Mutating a minibinder against a chalcone isomerase domain-containing protein

A binder for this site had to suit two kinds of chemistry at once: aromatic and aliphatic side chains on strands and loops, and a polar helical surface rich in lysine and glutamate. The target was a chalcone isomerase domain-containing protein from Gammaproteobacteria, and the binder a 77-residue minibinder. All structures and effects on binding were computed, and none was tested by experiment.

Target sequence: MKPLSNSLGLLLLLCLLAGHGHARINPLHDYPTLQAVGSGELTWLGFKVYQATLYAPLGEYGPDQLHALEIVYRMTISREQLAKTSLKEIEKIQGRRFADRTAILDRFKAVFPDVSDGDAILGVHLPGEGARFYTRSEYLGPIDDPELAAAFFDIWLSPATTKPVLRRGLLGEAE

Starting binder sequence: MTKEEKFEKVVILYREFFDEDNPELEEFIRDYLDAGGNLSPSELERRLQEITQDDGSSFKLFKQWAFMILGVPLTDN

Backbone model:
Amino acid sequence: MKPLSNSLGLLLLLCLLAGHGHARINPLHDYPTLQAVGSGELTWLGFKVYQATLYAPLGEYGPDQLHALEIVYRMTISREQLAKTSLKEIEKIQGRRFADRTAILDRFKAVFPDVSDGDAILGVHLPGEGARFYTRSEYLGPIDDPELAAAFFDIWLSPATTKPVLRRGLLGEAE
Amino acid sequence: MTKEEKFEKVVILYREFFDEDNPELEEFIRDYLDAGGNLSPSELERRLQEITQDDGSSFKLFKQWAFMILGVPLTDN
């Protein structure tokens, strides 16, 4: 085994291990009570799009309590595509079209980066307040509209999600 | 991925991004696949843009996925 020439390789290993049971080493270091609830993978049209993990206080999810969703992408996706897909999924779940689509897209684009294979985004939901978004090393900014933030997390967590298998995995309901 | 699987996935993709059916696209994709992918990436993009009648963000997303499904590199040559 080669010696670690610096702490970077060790930090990456600890980040991976922390995703399995040590919250203080992973990108959730600012939220030490958050623990993994479950995970799942999104595949679309035969391609792996991302893997997702749901975090909640002591690993116990409640929709009205702090929770976080980490998405590790498996492909290149622009911020424009992330925003557009997010709004389209929200509209499918709510069964309506928003009149202010451009404003909503602009809010998402303000916090979503372009992503590539292996990049992660962490969204922290503070129900009733909004959401905060992070990469592994950088704060990306907030969504301060509590209704929009809740609608965003409903993409994965609503019983009406278009991805029910993914939702069950995220909630720790093995299937 | 088989030719028929590629065709079906491009049809699903188009419906997702444009919320409609497009028989001209279906005919074009079937002909393209039957001919063994005989267009350069630039020529394929031009034909797809012409058929979808869109040069905005919806087309860019559609093209990116369509090229992945069809096995076409995103860059020429």

In the starting model, binder helix 1 lay against target W44 and L45 and reached K88 and K92. Binder helix 4 covered target W44, F47 and M75 and also met T76, Q81 and K84. Each candidate was made from, and compared with, the best design up to that point, called the working design. All mutations were in the binder.

The first candidate was D19G+I69V. D19, in a loop, formed a salt bridge with target K88, while I69 in helix 4 grazed target L45 and F47. The pair pushed predicted binding sharply downward. G19 made no steady contact, V69 brushed only F47, and binder M1 left F47. The lost salt bridge and a more flexible loop were plausible causes, although the mutations were not tested separately.

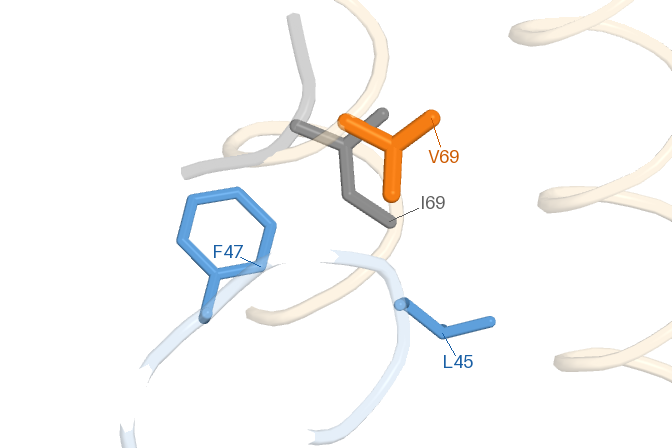
I69V beside target L45 and F47, with the old side chain gray, the new one orange and target residues blue. Only one of the repeated predictions is pictured each time, with dashes for its possible hydrogen bonds; the description keeps to bonds found in a majority of the models.

K9I+M68I replaced a helix 1 lysine resting on target L45 and a helix 4 methionine lying against target F47 and M75. Modelled affinity was far lower than that of the working design. The binder could not be placed reliably, so no new contacts could be read. Branched isoleucine may have fitted poorly where a long, flexible side chain had been, at either position or both.

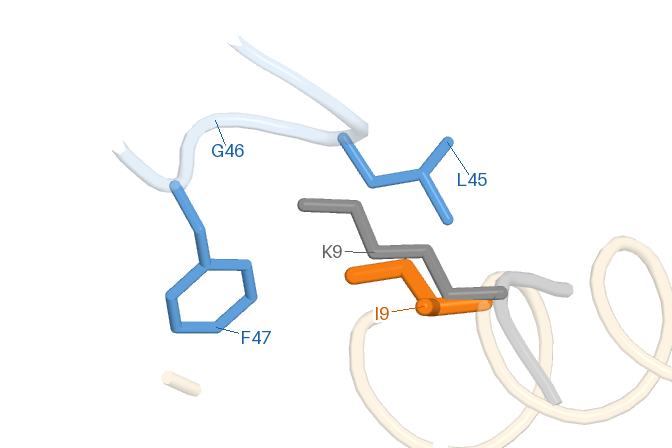
K9I with target L45, G46 and F47.

F17L removed a helix 1 aromatic ring that lay against target W44. It was a predicted loss for binding. L17 only skimmed target K88, and although binder W65 gained target L45 and V49, this apparently did not make up for the contact between the rings.

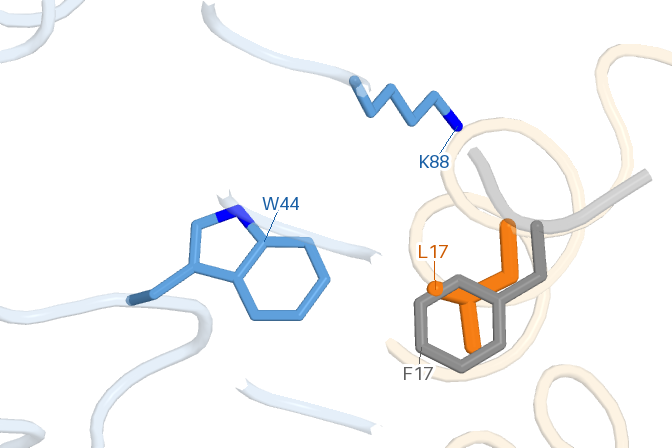
F17L with target W44 and K88.

L13M+L61V altered two leucines, L13 in helix 1 against target W44 and L45, and L61 in helix 4 against target Q81. By prediction, this variant might well bind as tightly as the working design, and it was not kept. Both new residues retained their partners, suggesting tolerance of conservative changes. New contacts elsewhere, including a salt bridge from binder E16 to target K88, brought no net benefit.

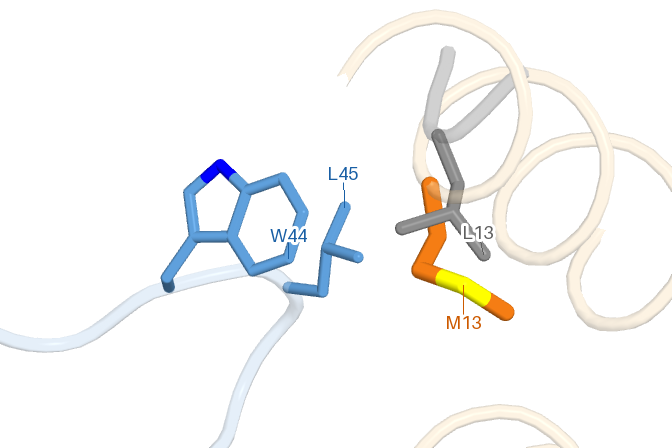
L13M with target W44 and L45.

S58D changed a helix 4 serine that was hydrogen bonded to target K84. What it did was boost predicted binding, and this candidate became the working design. D58 formed a salt bridge with the same lysine. Pairing opposite charges probably outweighed the loss of contact between binder M1 and target F47.

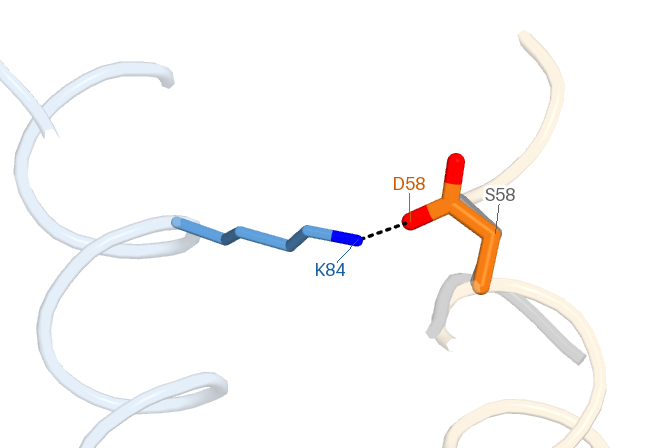
S58D with target K84.

W65M replaced the helix 4 tryptophan that sat against target W44, F47 and M75. The mutation pushed computed binding downward. M65 kept all three partners, but among other shifts binder M68 lost target M75, and binder S57 lost its hydrogen bond to target K84. The cost may therefore have come from rearrangement around the smaller residue.

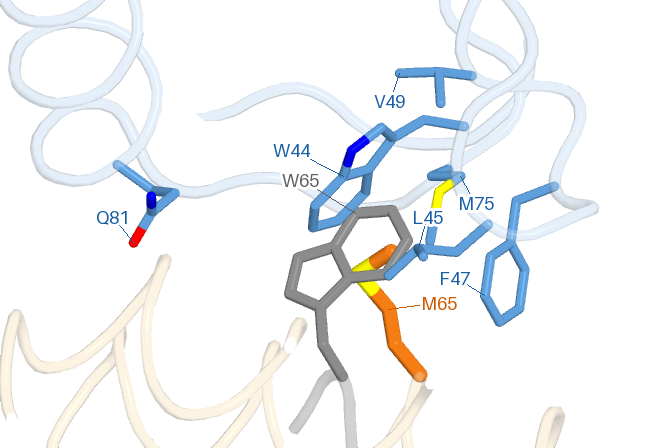
W65M with target W44, L45, F47, V49, M75 and Q81.

S57H exchanged that helix 4 serine, bonded to target K84, for histidine. Expected affinity was lower than for the working design. H57 leaned on target E80 and made no hydrogen bond, so the bulkier ring seemed a poor substitute for a small hydroxyl group.

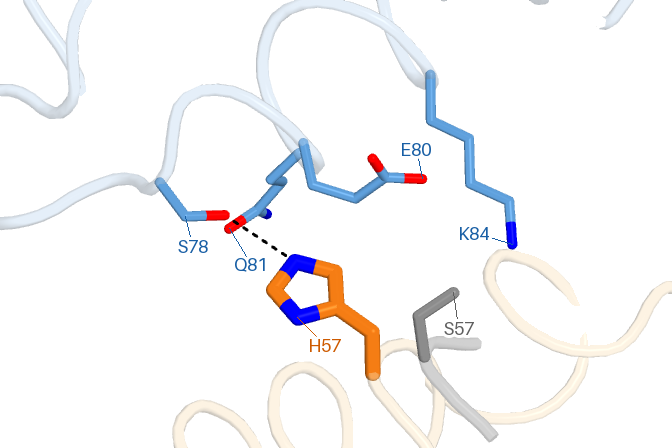
S57H with target S78, E80, Q81 and K84.

L13A shortened the helix 1 leucine that contacted target W44 and L45. It was a predicted gain for binding and was carried forward with S58D. A13 scarcely reached either residue, but two starting contacts that had lapsed returned: binder F17 against W44, and a hydrogen bond from binder Q64 to the target T76 backbone. Since methionine had offered no evident advantage here, removing bulk may have let the neighbours settle more favorably.

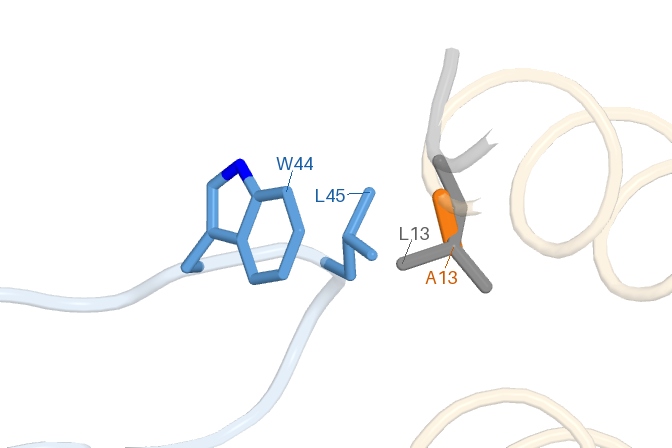
L13A with target W44 and L45.

W65M was then tried in this background, where W65 touched target W44, L45, F47 and M75 and was hydrogen bonded to Q81. The model suggested that the variant might well bind as tightly as the working design, which stayed unchanged. M65 kept W44, L45 and M75. Binder K9 and F17 gained backbone hydrogen bonds with the target, perhaps offsetting polar contacts lost by binder E16 and S57. The cost of this mutation thus appeared to depend on its surroundings.

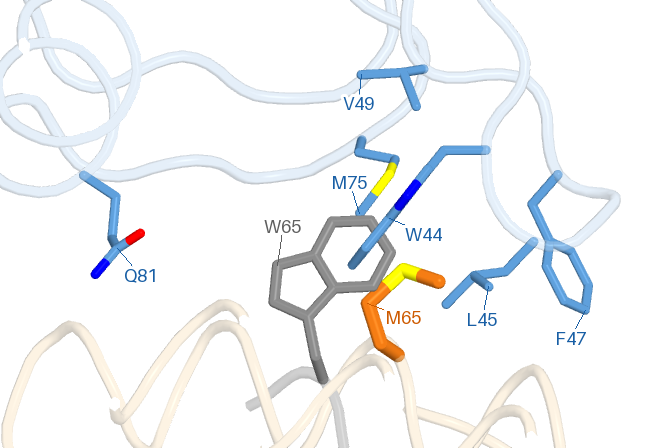
W65M with target W44, L45, F47, V49, M75 and Q81.

E16D+S57H involved both contact helices. E16 lay against target W44, made a backbone hydrogen bond with K88 and formed a salt bridge with K92, while S57 now touched and bonded to target E80. What the pair did was reduce predicted binding. The shorter D16 lost only the salt bridge, and H57 touched E80 without bonding. S57H had been unfavorable alone in an earlier background, so the share due to E16D was uncertain.

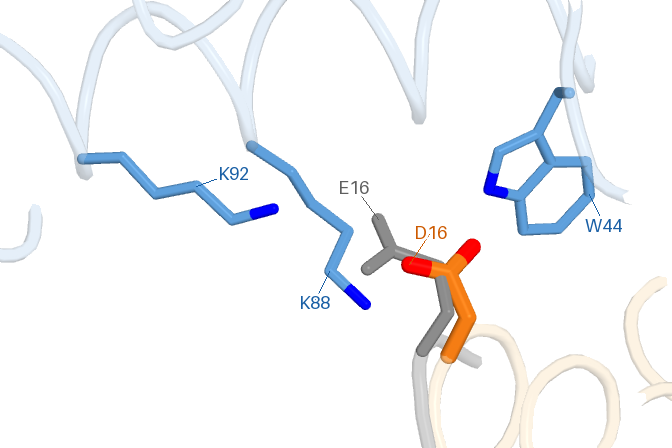
E16D with target W44, K88 and K92.

W65F put a smaller ring in place of the tryptophan spanning target W44, L45, F47, M75 and Q81. It moved modelled binding in neither direction and was not adopted. F65 retained only W44 and M75, while binder I69 took up target F47 and binder Q64 took up M75. Neighbours again seemed to compensate for a smaller hydrophobic residue.

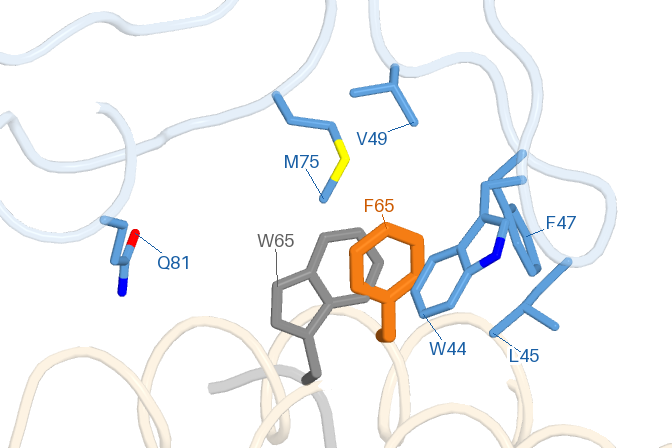
W65F with target W44, L45, F47, V49, M75 and Q81.

E16Y+L61Q replaced the glutamate that met target W44, K88 and K92, and the leucine resting on target Q81. Predicted affinity was higher, and both mutations joined the working design. Y16 gave up the K92 salt bridge but kept the other contacts, lay along K88 and formed a hydrogen bond with target E89. Q61 stayed against Q81 and added a hydrogen bond to the target T76 backbone, while binder K9, S57 and D58 gained hydrogen bonds and W65 lost one. Side chains able both to pack and to bond probably suited this polar surface.

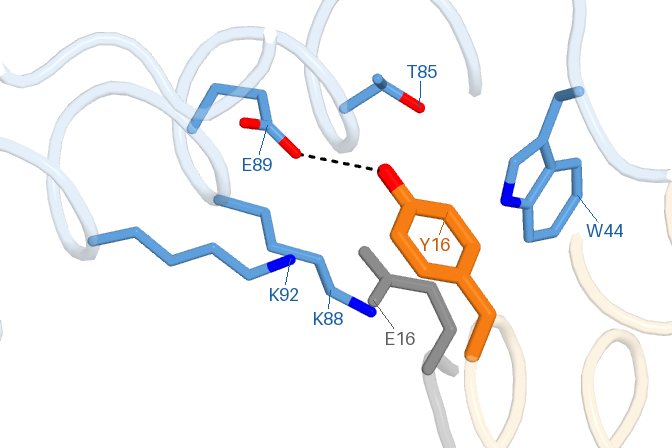
E16Y with target W44, T85, K88, E89 and K92.

Q61L reverted the glutamine that contacted target T76 and Q81, leaving Y16 in place. Taken alone, the reversion was expected to bind less tightly than the working design. L61 still touched Q81 but could not bond to T76. Hydrogen bonds from binder S57 and D58 to Q81, and from binder K9 to the target L45 backbone, also vanished. This isolated a contribution from glutamine, probably through a polar network that neither leucine nor valine could join.

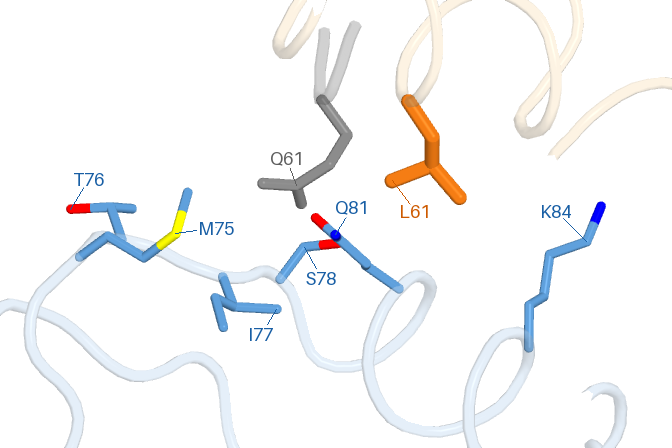
Q61L with target M75, T76, I77, S78, Q81 and K84.

F17L was revisited, with the phenylalanine still against target W44. It was again a computed loss for binding. L17 had only glancing contact with target Q81 and K88, supporting the inference that reaching W44 required an aromatic ring.

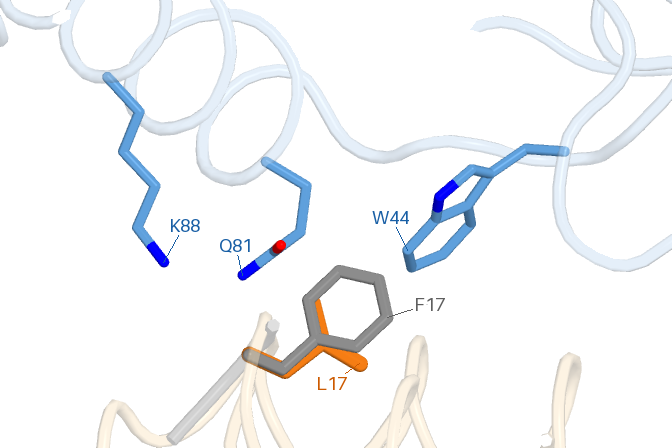
F17L with target W44, Q81 and K88.

F17Y added a hydroxyl group to the same ring beside target W44. According to the model, this variant might well bind as tightly as the working design, and it was not retained. Y17 kept W44 and also reached target Q81, so the ring appeared to matter and the hydroxyl to add little.

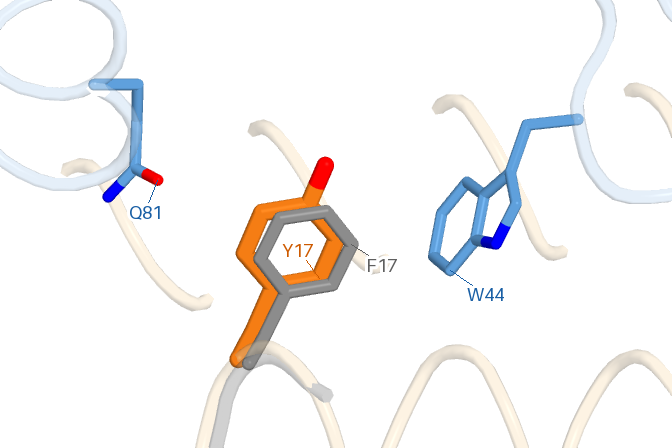
F17Y with target W44 and Q81.

The best design overall carried L13A+E16Y+S58D+L61Q. Its interface was modelled with confidence, and its predicted binding was far better than at the start.

Final binder sequence: MTKEEKFEKVVIAYRYFFDEDNPELEEFIRDYLDAGGNLSPSELERRLQEITQDDGSDFKQFKQWAFMILGVPLTDN

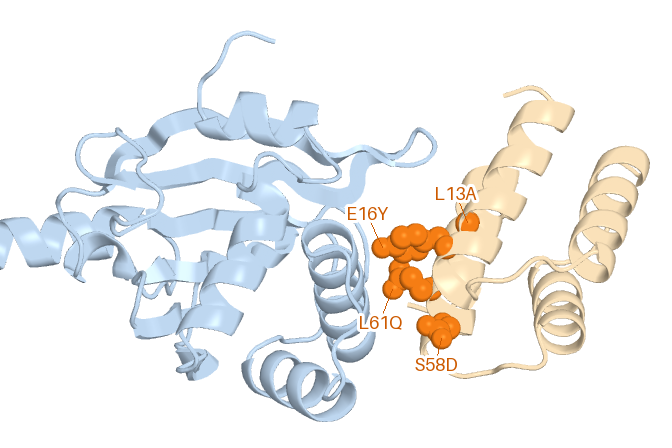
The final complex, with the target pale blue, the binder pale orange and side chains that differ from the start as orange spheres.

Over the hydrophobic patch of target W44, L45, F47, V49 and M75, the predictions favored an aromatic ring at binder position 17 and a small residue at 13. Binder W65 spanned the whole patch, although methionine or phenylalanine served about as well once A13 was present. Binder M1, K9, I12, Q64 and M68 completed the cover.

On the polar side, they favored aspartate at binder position 58 facing target K84, glutamine at 61 bonding to the target T76 backbone, and a small hydrogen-bonding serine at 57. Tyrosine at 16, against target K88 and E89, was favored in combination with Q61. They argued against leucine at 17, histidine at 57 and a return to leucine at 61, and most strongly against the pairs D19G+I69V and K9I+M68I.